Shaping a helical minibinder against a Sulfolobaceae SHSP domain

A binder for this site on an SHSP domain-containing protein from Sulfolobaceae has to cover a long, chemically mixed surface. Along a target helix, aliphatic and aromatic side chains lie among charged ones, and the site continues across a loop onto β-strands. The problem is to bury the nonpolar groups while leaving the polar ones either a partner or access to water.

The target sequence is: MVHPSKTAENSVEEEEHEMMEPIKKELSKRIEEASREFYENVLPPMDIYEQEGYLFIVADLAGFQKDNIKVRLVSEDYIEIKAERENKTEGTKYLSQRPSKIERGIRLPLRIKTDQGISAKYDNGVLTIKAPVQSGGVTIKVE

The starting binder, 65 residues forming two helices joined by a loop, is: GPAEAAEEIRALLERMKELTEEYKRKYRESQEAGPMDYAELNRLREMFDRTLEEAVRKSQALLRM

Predicted complex (target, then binder):
Amino acid sequence: MVHPSKTAENSVEEEEHEMMEPIKKELSKRIEEASREFYENVLPPMDIYEQEGYLFIVADLAGFQKDNIKVRLVSEDYIEIKAERENKTEGTKYLSQRPSKIERGIRLPLRIKTDQGISAKYDNGVLTIKAPVQSGGVTIKVE
Amino acid sequence: GPAEAAEEIRALLERMKELTEEYKRKYRESQEAGPMDYAELNRLREMFDRTLEEAVRKSQALLRM
Repeated sequence: MVHPSKTAENSVEEEEHEMMEPIKKELSKRIEEASREFYENVLPPMDIYEQEGYLFIVADLAGFQKDNIKVRLVSEDYIEIKAERENKTEGTKYLSQRPSKIERGIRLPLRIKTDQGISAKYDNGVLTIKAPVQSGGVTIKVE
Repeated sequence: GPAEAAEEIRALLERMKELTEEYKRKYRESQEAGPMDYAELNRLREMFDRTLEEAVRKSQALLRM
């Protein structure tokens, strides 16, 4: 036998559930959208260092195909990295941090030589850019 | 309650938006004016990650209410 107060209580709970479901879904969607927007604008994790007259940029670009990664020397101290891939995510998204498009200019901490080609290698999801560094000065002979 | 949790999540979303705009501004300043301020950009990313983690946690808890 269903107790009348239990029936009325269940009806109120069902109505509250129905009212909150759109809000919960919208908030989850907004979190996913905010995360995606941020990570589409953030620099990928990277190391920039100098060794033996070369500047190295080592960047994490997991999930891209080599043919869809472009590296362009814009100036003596500015390199542009572009990469694009298709994200085919189905179902309910709870977190979206992995970018499908990267377009980043990197202002270098020093100037590189533009009369020599830079090189780029992509392996195991890691992009390595190697560029020769300009000399910082010359030694003047004292006479 | 659920309404309180939803409002807390909205505040975290606003914080996330602010951090995103600050990141974009600092990045643009670095492109225009000299060396990239990698330490500040990384700090902003860390702050965003912590805020996102809290928002996800609260959102998952709200879904169970």

All structures and changes in binding described here come from computer prediction, and none from experiment. Each candidate is made from the best design so far, the incumbent, and its substitutions are carried forward only if it is predicted to bind better.

The first candidate combines P2V and Y23F in the first helix. P2 rests against target M20, while Y23 lies on target F38 and V42 and hydrogen bonds to the backbone of target L43. Predicted binding is weaker. Both new residues keep the nonpolar contacts, but phenylalanine has no hydroxyl for the hydrogen bond. Losing that bond with nothing in return is a plausible cause.

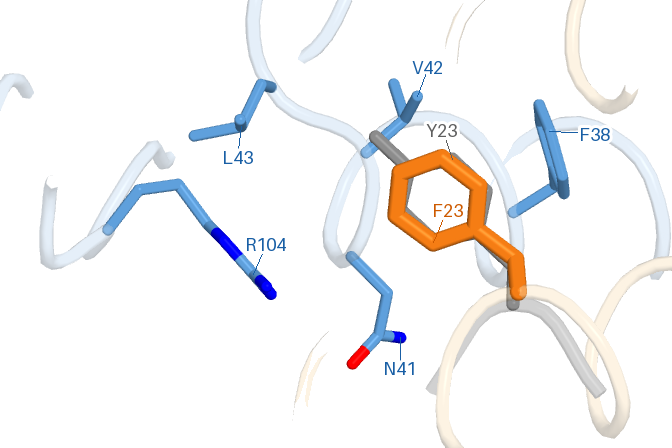
Y23F near target F38, V42 and L43, with the old side chain gray, the new one orange and target residues blue. In every panel, a dashed line is a polar contact in that particular model; the text goes by what most predictions agree on, which may be fewer bonds.

The next pairs T20L with M65Q. T20 sits against target E37 and F38, and the terminal M65 only grazes target K24. Predicted binding is about the same. Leucine also reaches target N41, and Q65 makes a backbone hydrogen bond with target K24, but binder M16 leaves target A34. The gains and losses may cancel.

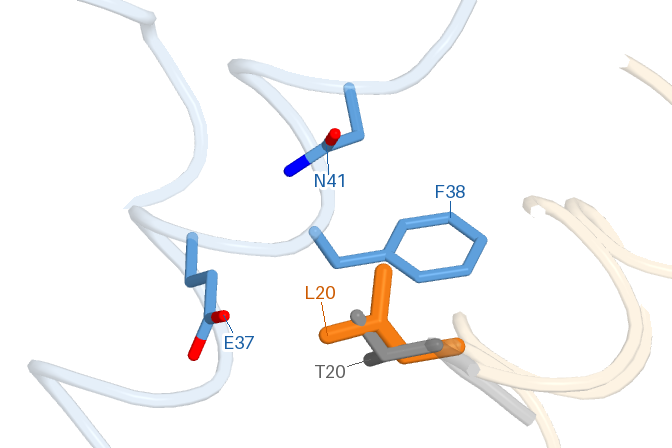
T20L beside target E37, F38 and N41.

R15E changes a residue with no lasting target contact, and M36I changes a loop residue lying against target R107. The candidate is predicted to bind about as well as the incumbent. E15 stays out of the interface, and I36 meets target I106 instead, apparently an even trade.

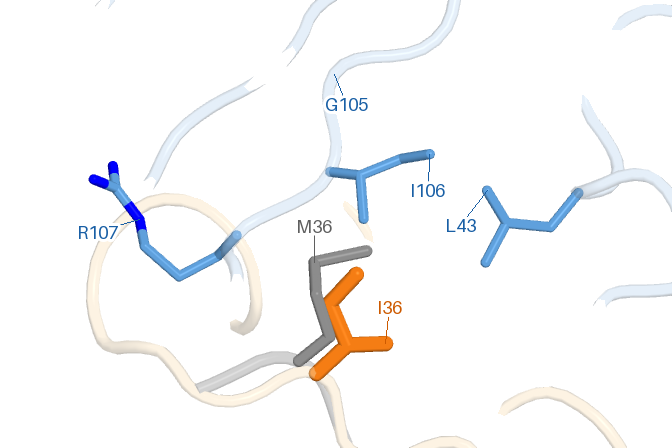
M36I near target I106 and R107.

In the second helix, R45L replaces an arginine that lies across target F38 and V42, and L62A shortens a leucine resting on target K24. This pair is predicted to bind worse. L45 retains only target F38, and A62 keeps only its backbone hydrogen bond to target K24. Both sites lose packing, so either could be responsible.

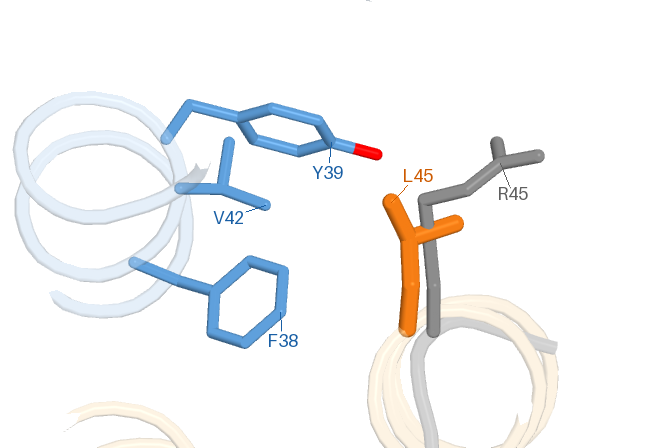
R45L beside target F38, Y39 and V42.

P2V returns, now with M16G. The proline touches target M20 and the methionine target A34. There is little change in predicted binding. Valine keeps its neighbour, while glycine gives up a contact that seems dispensable. That P2V is tolerated here points toward Y23F as the earlier liability.

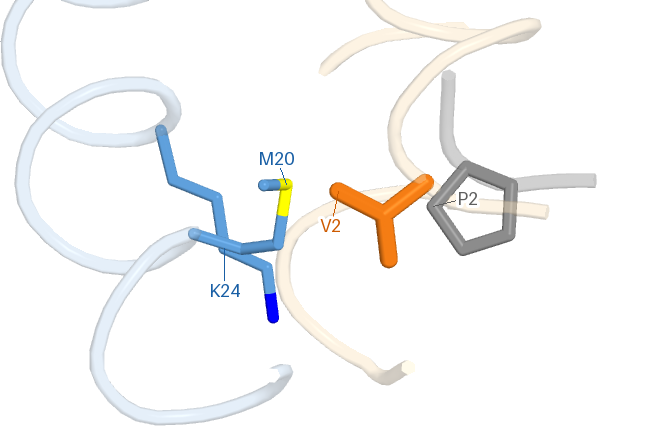
P2V near target M20 and K24.

Y23W enlarges the tyrosine bonded to the backbone of target L43, while F48V removes a ring lying against target S35, F38 and Y39. Predicted binding is essentially unchanged. Tryptophan loses the hydrogen bond but spreads over target F38, N41, V42 and L43, and valine touches only F38 of the target. Broader packing at position 23 may compensate for the losses.

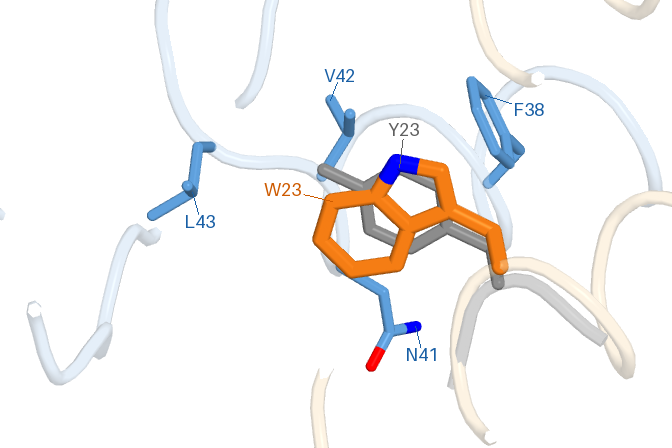
Y23W among target F38, N41, V42 and L43.

K24N and Q31L both fall in the first helix. The binder's K24 forms a salt bridge with target E37 and touches target N41, while Q31 lies against target Y78 and hydrogen bonds to it. Predicted binding is stronger, and this candidate becomes the incumbent. L31 still contacts target Y78 and keeps a backbone hydrogen bond to target R107. N24 gives up the salt bridge, but binder E21 also ceases to crowd the like-charged target E37. A nonpolar partner for the tyrosine ring may help, as may the reduced repulsion.

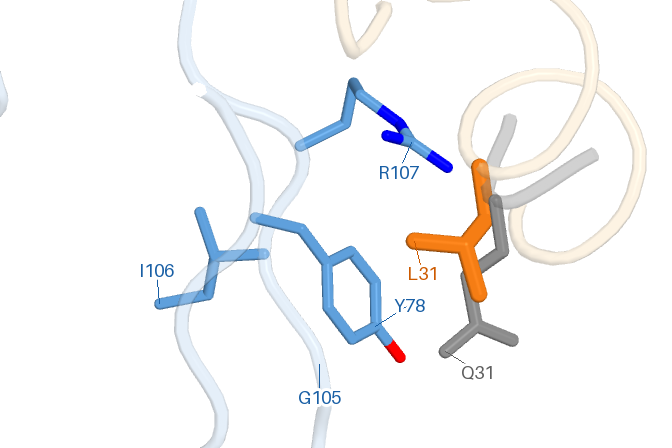
Q31L beside target Y78, I106 and R107.

P35R alters a loop proline with no steady partner, and L62F alters the leucine on target K24. The candidate is predicted to bind better, so both substitutions are kept. R35 merely brushes target R107, whereas F62 extends over target M20, I23, K24 and L27. Covering this largely aliphatic patch with a ring seems the likelier source of the gain, although the two changes are not tested apart.

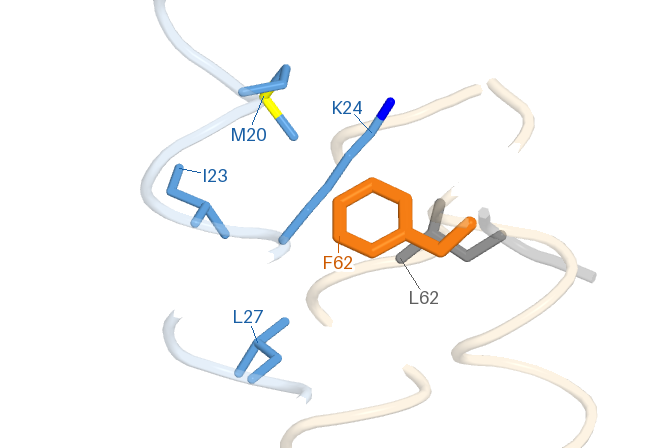
L62F among target M20, I23, K24 and L27.

R45K and D49E each preserve a charge. R45 lies over target F38 and V42, and D49 hydrogen bonds to target Y39. Stronger predicted binding makes this the new incumbent. Lysine keeps both of arginine's contacts, and glutamate now rests against the tyrosine as well as bonding to it. Its extra methylene may give a better reach, though lysine could also contribute.

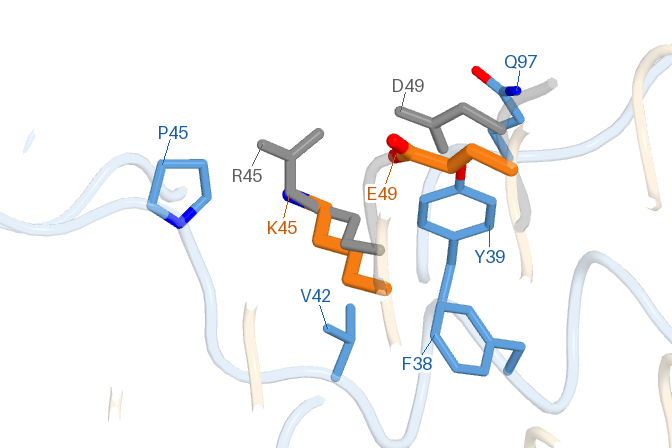
R45K and D49E near target F38, Y39 and V42.

G34H adds a side chain to a loop glycine that skims target R107, and K45M removes the charge from the residue on target F38 and V42. The result is predicted to bind worse. Histidine meets target R107 and hydrogen bonds to target D77, and methionine preserves lysine's packing, but binder E49 loses its bond to target Y39. That loss, the missing charge or a loop that prefers glycine could outweigh the additions.

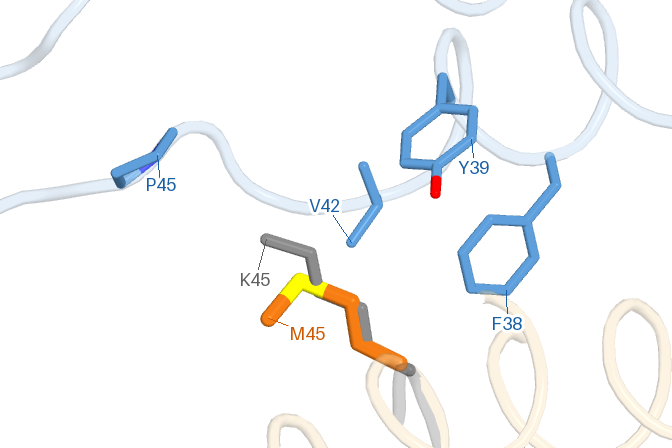
K45M beside target F38, Y39 and V42.

Y38M replaces a second-helix tyrosine that touches target L43 and I48, while K45N shortens the lysine over target F38 and V42. Predicted binding weakens. M38 no longer reaches target I48, and although N45 keeps its neighbours, binder E49 disengages from target Y39. Lysine may help position that glutamate, which lies one helical turn away.

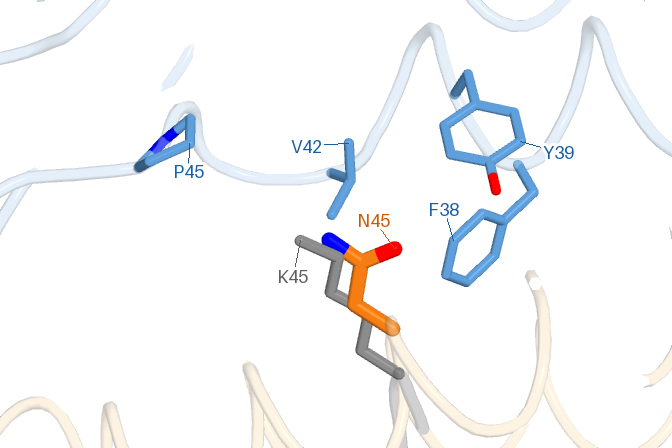
K45N near target F38, Y39 and V42.

K45L and E49I make both of those charged positions nonpolar, where they face target F38, V42 and Y39. This candidate is predicted to bind worse than the incumbent. Leucine touches all three, but isoleucine cannot hydrogen bond and scarcely reaches target Y39. Even this aromatic patch appears to suit long side chains with polar tips.

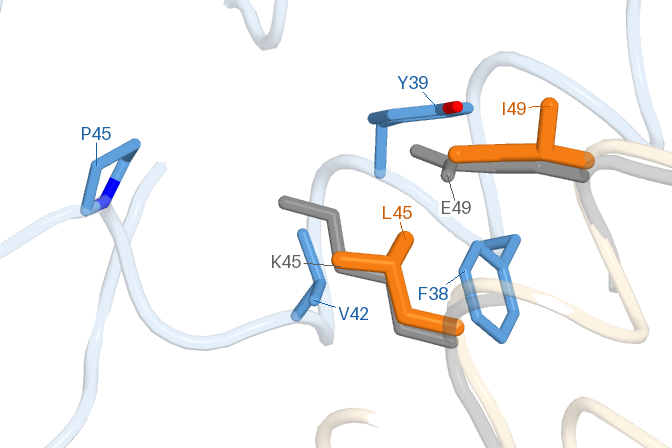
K45L and E49I beside target F38, Y39 and V42.

T20W enlarges the threonine on target F38, and G34E places an acid at the glycine near target R107. Predicted binding is much weaker. Tryptophan hydrogen bonds to target E37 and covers target F38, N41 and V42, while E34 forms a salt bridge with target R111. However, binder M16, Y23 and N24 each lose packing. The indole may displace its neighbours, or the loop may suffer without glycine.

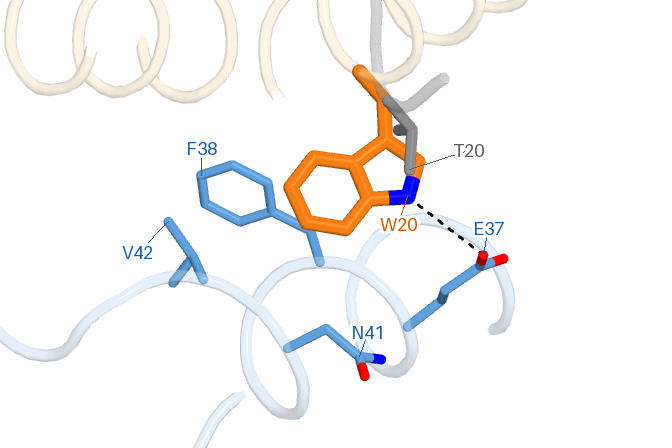
T20W among target E37, F38, N41 and V42.

M16I and A55Y change residues on opposite binder helices, which touch target A34 and I31 respectively. The pair is predicted to bind far worse. Each new residue keeps the same partner, while binder F62 loses target I23, so the contacts explain little of so large a drop. Tyrosine may be too bulky for the space alanine fills, or β-branched isoleucine may strain its helix.

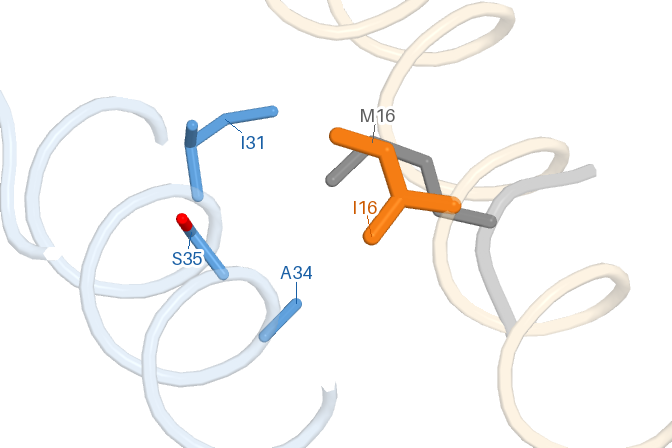
M16I near target I31, A34 and S35.

G34W and K45Y put aromatic rings at the glycine beside target R107 and the lysine on target F38 and V42. Predicted binding falls sharply. Tryptophan lies against target D77 and R107, and tyrosine adds target Y39. Yet binder L31 loses its backbone bond to target R107, and binder M36 leaves target I106, which suggests that the loop region no longer seats well on the strand.

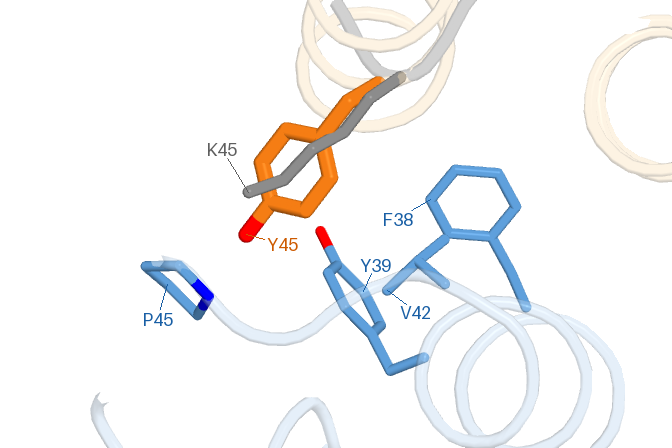
K45Y beside target F38, Y39 and V42.

L31A trims a leucine that now contacts target Y78 and I106, while F62W expands the ring on target I23, K24 and L27. Much weaker binding is predicted. Alanine retains only the backbone bond to target R107. Tryptophan keeps its patch and reaches target M20, though binder L63 loses a backbone bond to target K24. Uncovering the strand residues is a likely cost, but tryptophan may share the blame.

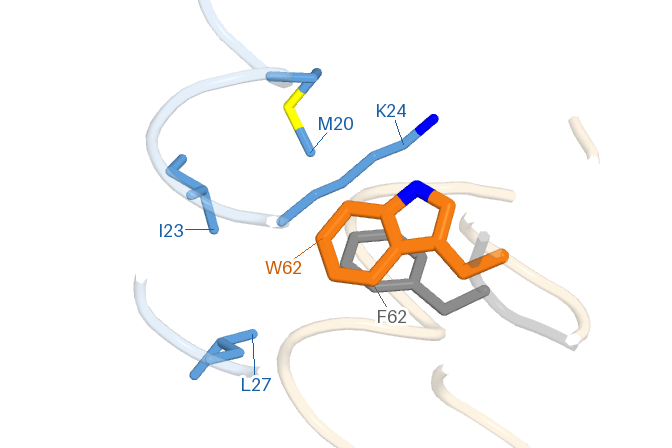
F62W among target M20, I23, K24 and L27.

L31V and F48I introduce smaller, β-branched side chains where leucine meets target Y78 and I106 and phenylalanine meets target S35 and F38. The candidate is predicted to bind worse. Valine loses target I106, isoleucine loses target S35, and binder T20 and Y23 both come away from target F38. The shorter residues probably fill the interface less well.

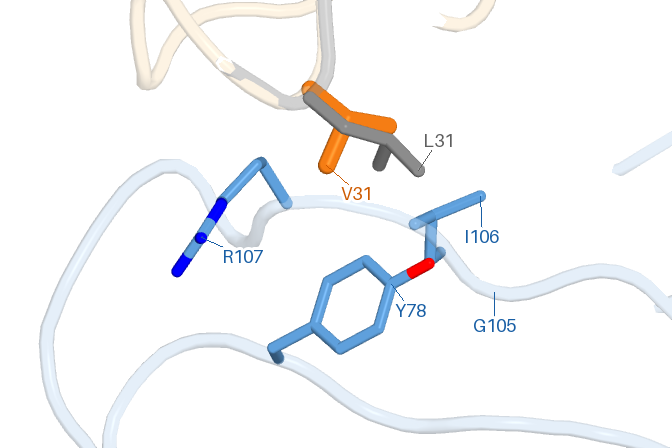
L31V near target Y78, I106 and R107.

At the binder's C terminus, L63I changes a leucine that touches target K24 and makes a backbone hydrogen bond with it, and M65R changes a methionine that hardly reaches that lysine. Predicted binding stays level. I63 keeps the packing without the bond, and R65 finds no steady partner, suggesting that this end is tolerant.

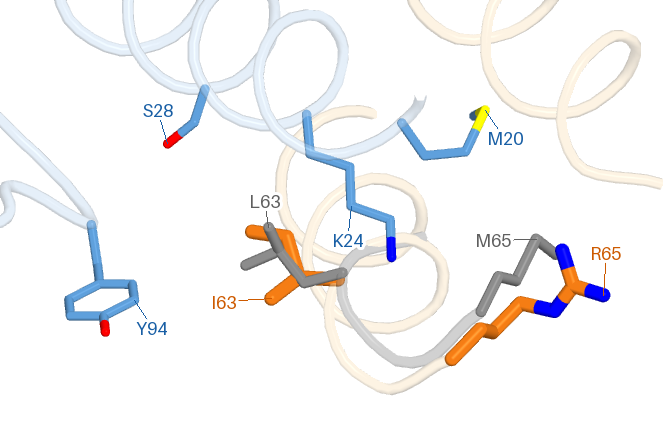
L63I and M65R near target K24, S28 and Y94.

Y38M is now paired with A55I, replacing the tyrosine on target L43 and I48 and the alanine on target I31. Binding is predicted to be weaker. Methionine again misses target I48, isoleucine finds no additional partner, and a new salt bridge between binder R10 and target E26 does not make up the difference. Lost aromatic packing and crowding at position 55 are both plausible causes.

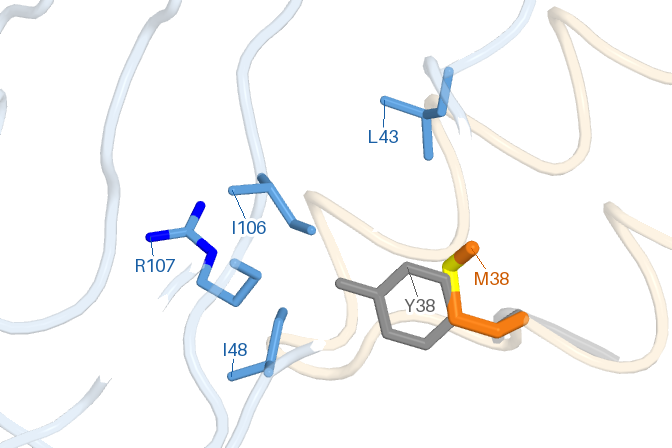
Y38M beside target L43 and I48.

The best design overall carries K24N, Q31L, P35R, R45K, D49E and L62F. It is predicted to bind far better than the starting binder, and its interface is modelled with confidence.

Its sequence is: GPAEAAEEIRALLERMKELTEEYNRKYRESLEAGRMDYAELNRLKEMFERTLEEAVRKSQAFLRM

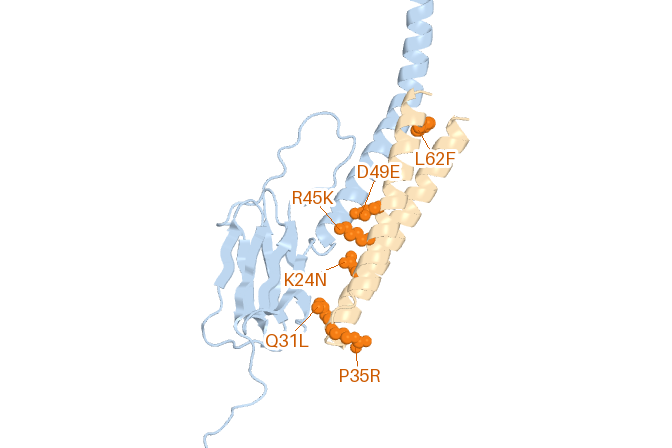
The whole final complex, with the target pale blue, the binder pale orange and side chains that differ from the start as orange spheres.

The predictions favor a binder with well-fitted nonpolar side chains at both ends of the site: leucine at position 31 against target Y78 and I106, and phenylalanine at 62 against target I23, K24 and L27. Between them, they favor aromatic residues at 23 and 48 around target F38, and tyrosine at 38 reaching target L43 and I48. The preferred polar groups are lysine at 45 across target F38 and V42, glutamate at 49 bonded to target Y39, and the hydroxyl of binder Y23, unless wider packing replaces its bond. Asparagine serves at 24 without a salt bridge.

The predictions disfavor candidates that put an uncharged residue at binder position 45, shrink 31, replace the loop glycine at 34, enlarge the alanine at 55 or place tryptophan at 20. Because the substitutions come in pairs, each of these preferences is an inference. Taken together, they suggest that added bulk suits this target only where it leaves the neighbouring packing and hydrogen bonds largely in place.